# Mutating a nanobody against a TipAS domain

The target is a TipAS antibiotic-recognition domain-containing protein from Calidithermus.

Target sequence: MKPLDELFREAGEAHHRAFAHAGGDDPQWPRWYAEYLHPRLQAYARRPLGREELAEWLARMGREVQGPGWPAQYARRFSEEYGRE

Starting nanobody, numbered sequentially rather than by an antibody scheme: QVQLQESGGGLVQAGGSLRLSCAASGSLYDYYRLGWYRQAPGKQRELVAVIEEDEIEYADSVKGRFTISRDNAKNTVYLQMDSLRPEDTAVYYCNAYGWDSPNKAYWGQGTQVTVSS

Predicted complex (target, then binder):
Amino acid sequence: MKPLDELFREAGEAHHRAFAHAGGDDPQWPRWYAEYLHPRLQAYARRPLGREELAEWLARMGREVQGPGWPAQYARRFSEEYGRE
Amino acid sequence: QVQLQESGGGLVQAGGSLRLSCAASGSLYDYYRLGWYRQAPGKQRELVAVIEEDEIEYADSVKGRFTISRDNAKNTVYLQMDSLRPEDTAVYYCNAYGWDSPNKAYWGQGTQVTVSS
């Protein structure tokens, strides 16, 4: 099982590839990321997560987390809020 | 925020060369992907060349003719365009993406390249 920050980095890379024609622009990014991450995040969570809950969490992260290194920051926040420990 | 400005476009005969520059400004410290895109009249914008960290990718239509490079000290990316063809005629856009946001991309205003036959 890969480190959670590597999973978020993978999601960012996949998003950018999916939106390469637009140079990475995606106004609906929380929904896209939620679809990508939903099947992949369950093993890291203490309880099952729905796609809508994940999308809302991602939207909140976009408002609350600023600056470089967002994959590691999101991984820390996810572990604090949803992690098994 | 990154502000991007392209320069170096113009009119050139087929077989000729041009070098485009993209100067980045603002406070972006952690951009890892830089690219050139182009848009011909009536067509969708398409990827031309990208530097992602130390890896470079080119559109098939420009491989062997175009070279992307960067000058980290100047926060500037270049596109050397050789063996130009009329189908290379387009507005060329600089694009930057960093790790400051999962979804934020930056674009320049574009520079026109016109290749006459």

All structures and mutation effects here are computed predictions, not measurements.

## CDR3 and the target's aromatic residues

Would the nanobody mutations Y97->I/P102->E be a predicted gain or loss for binding? A loss relative to the parent, the best design so far, which here is the starting sequence. In its CDR3, Y97 rests on target H16, while P102 nestles among target W29, Y33 and W70 and hydrogen-bonds to Y33 through its backbone. The mutant has no reliable pose, but a carboxylate is plausibly a poor fit among those rings.

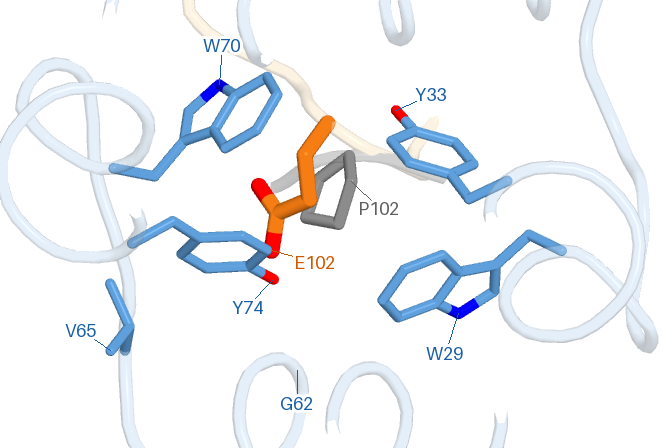
P102->E, with the old side chain gray, the new one orange, and target residues including W29, Y33 and W70 blue. Here and below, any dashes link polar atoms that lie close in one sampled model; the text follows the consensus of the predictions, so the two can differ.

Is D100->Y/P102->K predicted to bind less well than the parent? Yes, weaker binding is expected. Binder D100 only brushes target G67 and P68, so P102 has more to lose. The model cannot place this mutant with confidence; lysine may be too long and too charged for the proline's aromatic pocket.

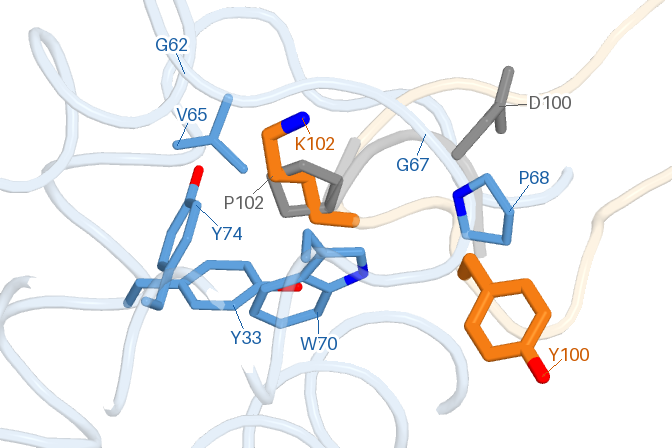
P102->K and D100->Y, with target Y33, G67, P68, W70 and Y74.

How would you describe the predicted impact of D100->Y/P102->F/N103->F on binding? Negative, most likely. Binder P102 and N103 both lie against target W29 in the parent. Adding rings beside rings might seem attractive, but no dependable complex emerges, perhaps because the loop has no room for such bulk.

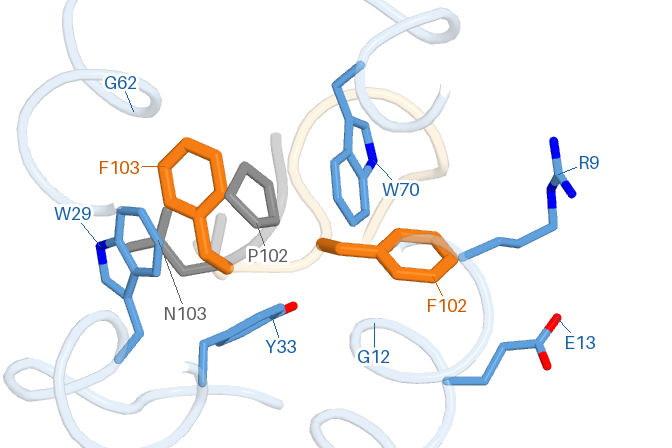
P102->F and N103->F, with target residues including W29, Y33 and W70.

Is D30->G/Y97->N/P102->V a gain or a loss for modelled binding? Neither one. Binder V102, compact and nonpolar like proline, keeps the old contacts and reaches target Y74. N97 stays on target H16, now joined by binder Y32, and hydrogen-bonds to the target G23 backbone. Binder W99, however, loses its backbone bond to target G69 and its contact with P71, so the changes may cancel. Position 30 makes no steady contact in either form. The parent stays.

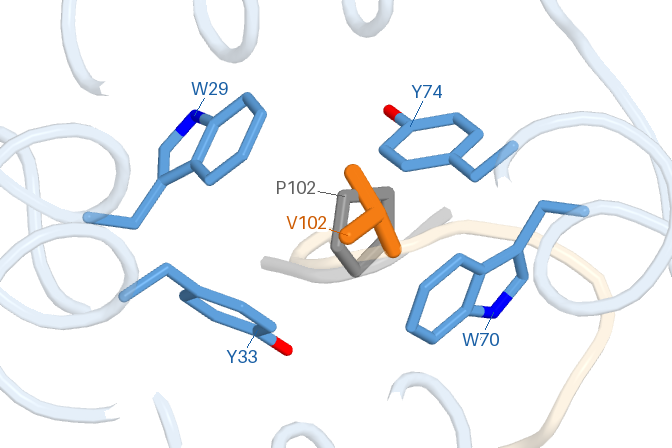
P102->V, with target W29, Y33, W70 and Y74.

## The flanks of CDR3

Should S101->I/A105->S be expected to bind less well than the parent? No, comparable binding is expected. Binder A105 leans on target G24, whereas S105 hydrogen-bonds to target D25 and the G23 backbone, as suits a small polar residue beside an exposed loop. Meanwhile, position 101 loses its backbone bond to target W70 and now only grazes it. One effect may offset the other, and the parent is kept.

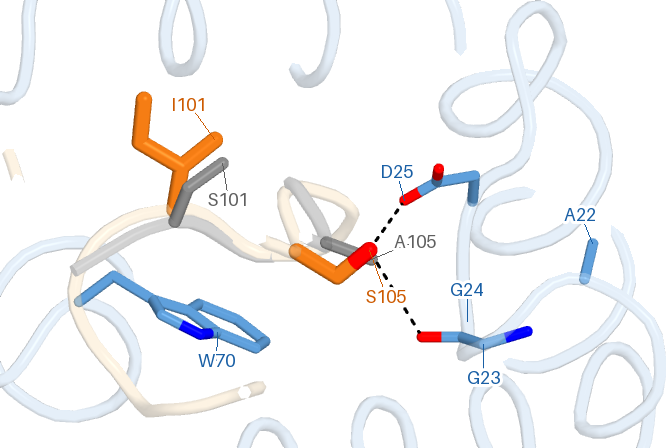
A105->S and S101->I, with target A22, G23, G24, D25 and W70.

What is the predicted impact of Y97->K/S101->P/A105->E? Most likely negative. The mutations disturb binder contacts with target H16, W70 and G24 at once, and the resulting pose is uncertain. Proline lacks a backbone NH and could distort the loop, while E105 would bring negative charge near target D25. Any of the mutations could be responsible.

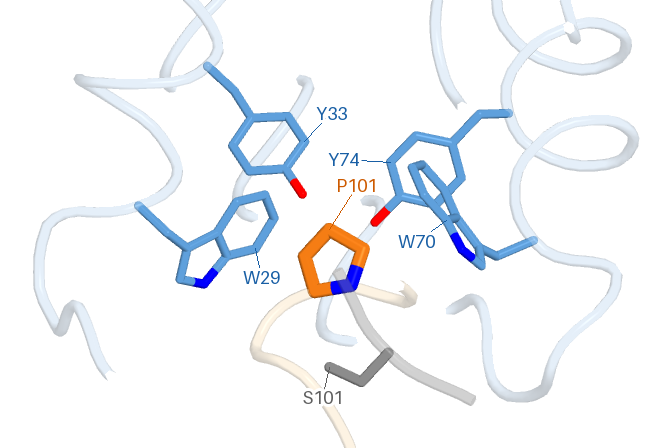
S101->P, with target W29, Y33, W70 and Y74.

Would Y97->I/D100->S be a predicted gain or loss? A loss. The mutant gives up the binder tyrosine on target H16 and the aspartate that skims target G67 and P68. It does not dock convincingly, so contacts cannot explain the result. Both mutants carrying I97 have fared worse, though each carries another mutation too.

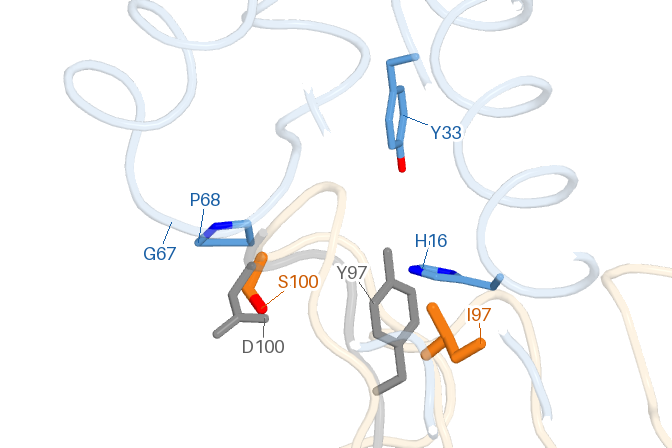
Y97->I and D100->S, with target H16, Y33, G67 and P68.

Is weaker binding predicted for N95->S/P102->G/A105->Q? Yes, much weaker binding is predicted, with no trustworthy pose. Binder N95 has little contact with target G23 to lose. Glycine at 102, however, removes both the ring that fills the aromatic pocket and the stiffness it gives the loop. Glutamine may also be too large where A105 meets target G24.

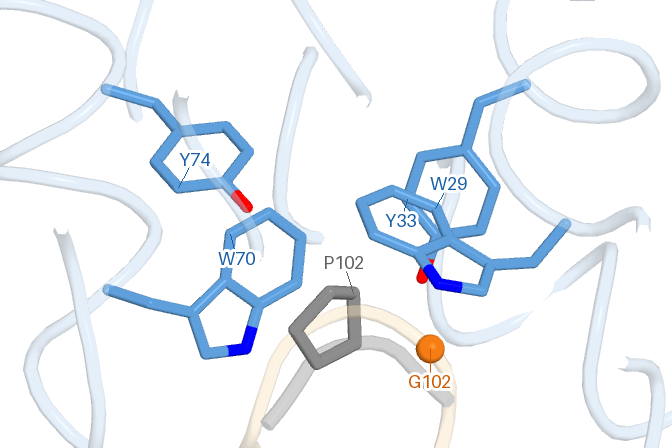
P102->G, with target W29, Y33, W70 and Y74.

How is P102->L/A105->R predicted to affect binding? Very negatively. The model finds no settled arrangement. Leucine is nonpolar like the tolerated valine but reaches farther, so size may matter among target W29, Y33 and W70. Alternatively, the long R105 may be at fault: target glycines offer it little to pack around.

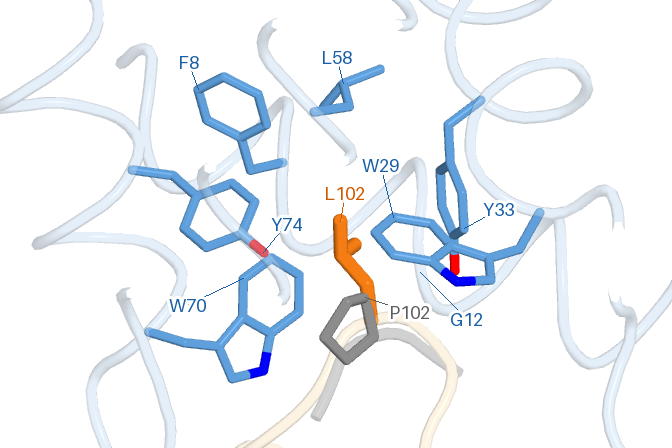
P102->L, with target residues including W29, Y33, W70 and Y74.

Does D100->E/P102->G come out as a computed gain or loss? A loss. Binder position 100 keeps its charge and had only marginal contact with target G67 and P68. Suspicion therefore falls on again removing the proline from the aromatic pocket, although without a reliable pose that remains an inference.

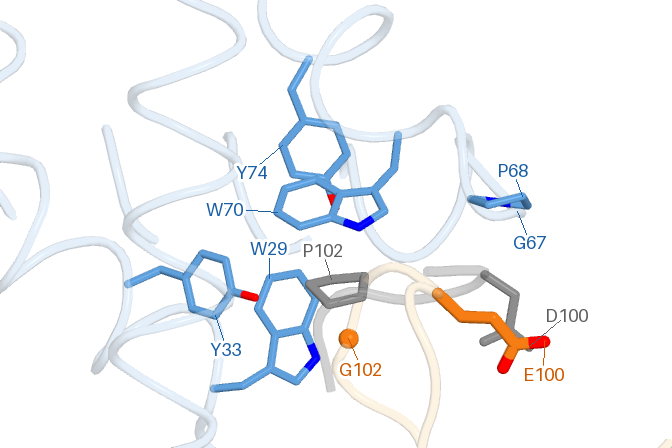
P102->G and D100->E, with target W29, Y33, G67, P68, W70 and Y74.

## Around the helix bearing H16 and R17

Is Y32->F/Y97->I predicted to bind less well than the parent? No, far better binding is expected, and this mutant becomes the parent. In CDR1, Y32 had no steady contact, but F32 lies against target E13 and H16. Binder I97 keeps H16 and also reaches target G23 and G24. Binder R33 lets go of H16, and P102 gains target Y74.

Removing the hydroxyl at 32 and the ring at 97 may let the pair close around the histidine. Since I97 appeared in losing mutants with other partners, its value probably depends on context.

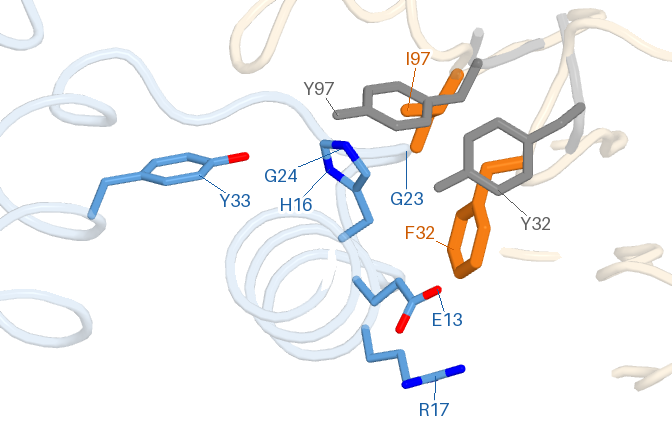
Y97->I and Y32->F, with target residues including E13, H16, G23 and G24.

How would you describe the predicted impact of E55->R/G98->T/K104->G? Positive, most likely, and all these mutations are carried forward. The contacts explain little. Binder G98 and K104 only grazed target H16 and Q66, respectively, and their replacements make no steady contact. In CDR2, R55 even puts positive charge near target R17. Binder N103 does gain a hydrogen bond to the target D26 backbone, so a shift in loop shape may be the benefit.

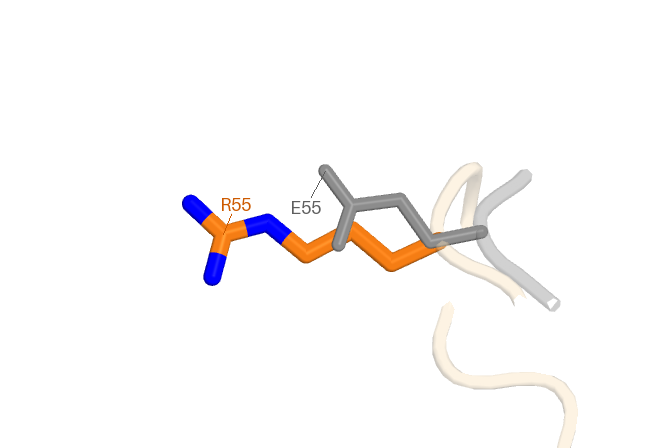
E55->R, with no target residue close enough to be drawn.

Would R33->P/N95->L be a predicted gain or loss? A large loss. In the current parent, binder N95 sits against target G23 and hydrogen-bonds to its backbone, which a leucine side chain cannot do; L95 only brushes target H16. P33 removes a positive charge near target R17 but may distort CDR1, since neighboring F32 comes away from target E13 and H16. Binder W107 also loses its bond to target D25. New contacts from binder N103 to target D25 and D26 evidently do not compensate.

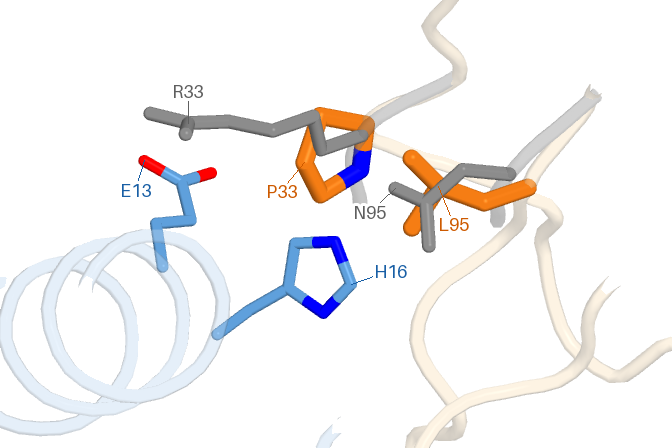
R33->P and N95->L, with the old binder laid onto the new pose and target E13 and H16 drawn.

Is I97->S/W99->V expected to bind less well than the parent? Yes, a large drop is predicted. Binder W99 spans target R9, E13, W70 and P71, and its backbone pairs with G69 and W70. V99 retains only a backbone bond to W70. Likewise, S97 gives up the isoleucine's packing on target H16 and G24 and just grazes G23. Both smaller side chains probably leave too much surface uncovered for scattered new contacts elsewhere to make up the difference.

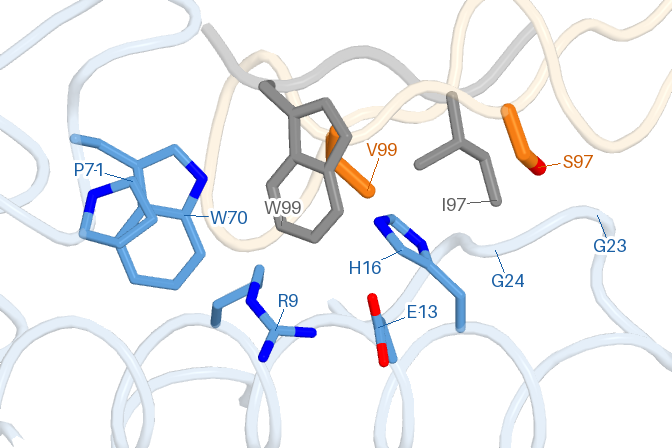
W99->V and I97->S, with target R9, E13, H16, G23, G24, W70 and P71.

What impact is F32->M/E52->W predicted to have? Most likely a negative one. Binder M32 keeps target E13 and H16 and adds G12. W52 lies on target H16 and R17, but cannot form the salt bridge that E52 made with R17. Binder W99 also slips off target E13, while binder E53 pairs with target R9. Losing the R17 bridge is a plausible cost, though the flexible methionine may contribute.

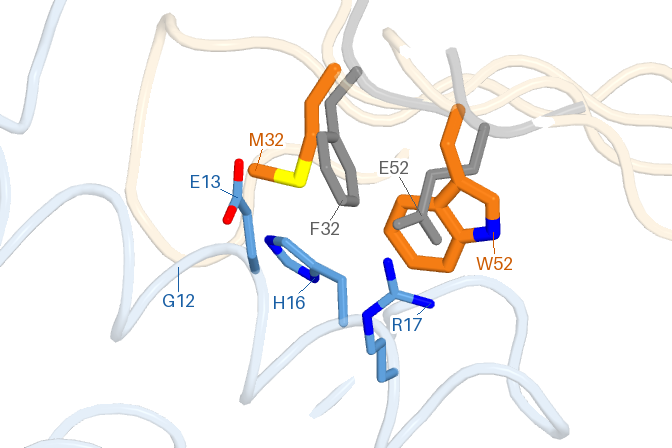
F32->M and E52->W, with target G12, E13, H16 and R17.

## The rim of the interface and the CDR3 backbone

Would R33->S/A105->G be a gain or a loss for predicted binding? A gain, and this becomes the parent. Binder S33 makes no steady contact, but it removes a positive charge near target R17 without proline's backbone constraint, and F32 now reaches R17. G105 trades packing on target G24 for a light touch on G23 and D25, perhaps letting the loops approach: binder G104 forms a backbone bond with target G24, and N103 settles on target D26. Binder W107 loses its bond to target D25. The credit cannot be divided between the mutations.

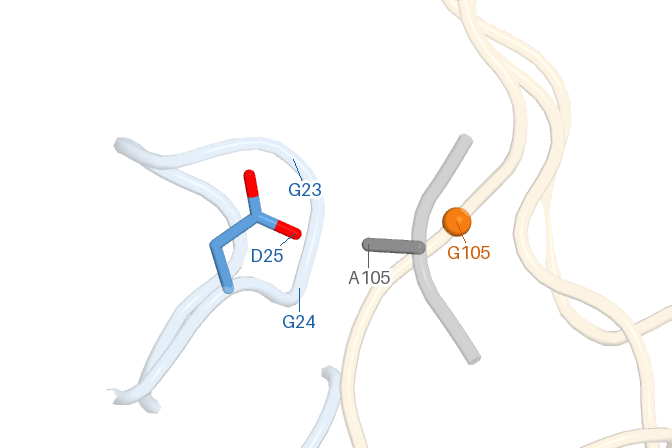
A105->G, with target G23, G24 and D25.

Would E52->V/S101->L be expected to bind less well than the parent? Yes, weaker binding is predicted. Binder V52 loses the salt bridge to target R17, although binder E53 takes it over. The backbone at 101 switches its hydrogen bond from target W70 to H16. Binder W99 loses target R9 and its backbone pairing with G69 and W70, which suggests that a displaced CDR3 is the main cost.

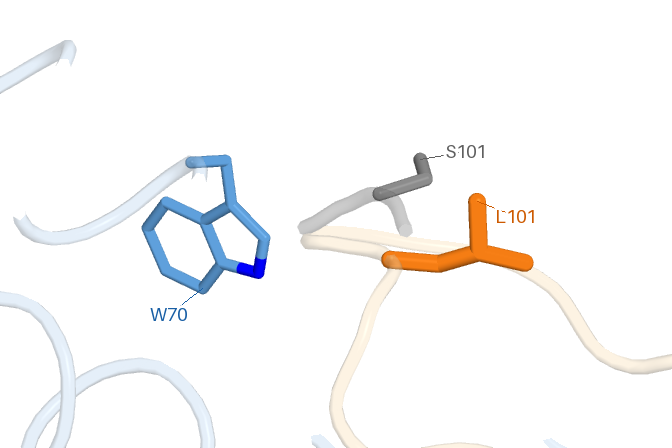
S101->L, with target W70.

How would you describe the predicted impact of D30->S/S101->L? Negative, most likely. Binder position 30 has no steady contact before or after, and L101 keeps the backbone bond to target W70. Yet binder W99 again loses its backbone pairing with target G69 and W70, along with its packing on W70, despite gains elsewhere at target H15, A22 and D25. The repeated loss suggests that leucine at 101 unsettles the loop, though isoleucine was tolerated in an earlier mutant.

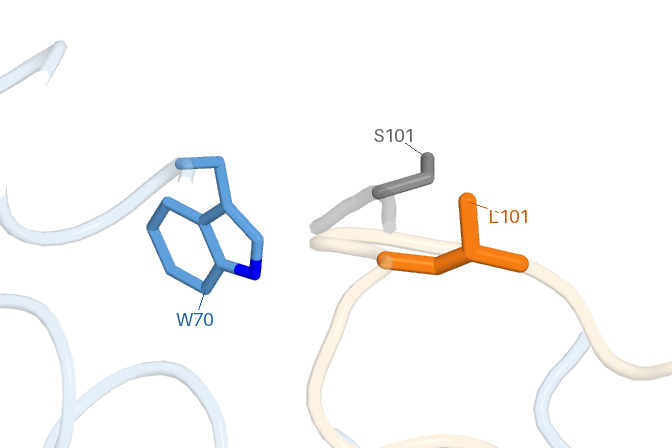
S101->L in the mutant that also carries D30->S, with target W70.

## What the predictions favor

The best design is Y32->F/R33->S/E55->R/Y97->I/G98->T/K104->G/A105->G. It has a confidently modelled interface and is predicted to bind far better than the start.

Final sequence: QVQLQESGGGLVQAGGSLRLSCAASGSLYDYFSLGWYRQAPGKQRELVAVIEEDRIEYADSVKGRFTISRDNAKNTVYLQMDSLRPEDTAVYYCNAITWDSPNGGYWGQGTQVTVSS

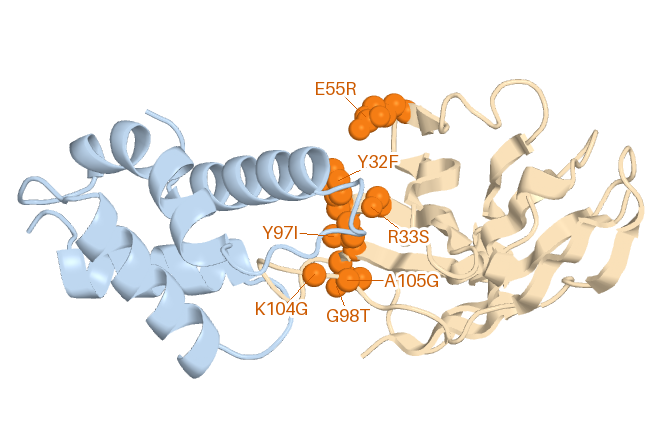
The final complex, with the target pale blue, the binder pale orange and side chains that differ from the start as orange spheres.

Because every mutant combines mutations, preferences at single positions are inferences. The predictions favor a large aromatic at binder 99, bridging the target's R9 to E13 stretch and W70 and P71, with its backbone paired to G69 and W70. Binder 102 suits a compact nonpolar residue among target W29, Y33, W70 and Y74: proline, or possibly valine. Serine between them at 101 is compatible with that arrangement.

Target H16 is best covered by binder F32 and I97 together. Nearby, target R17 favors an acidic partner at binder 52 and a small, neutral serine at 33. Along the target loop from G23 to D26, the predictions favor hydrogen-bonding asparagines at binder 95 and 103, and glycines at 104 and 105 that allow a close approach. Framework residues Y37, L47 and W107 complete the contact at target A20, H21 and G23.

The predictions argue against charge, extra bulk or glycine at binder 102, long side chains at 105, leucine at 101, and proline at 33 or 101. They also disfavor shrinking I97 and W99 together or giving up the polar side chains of E52 and N95.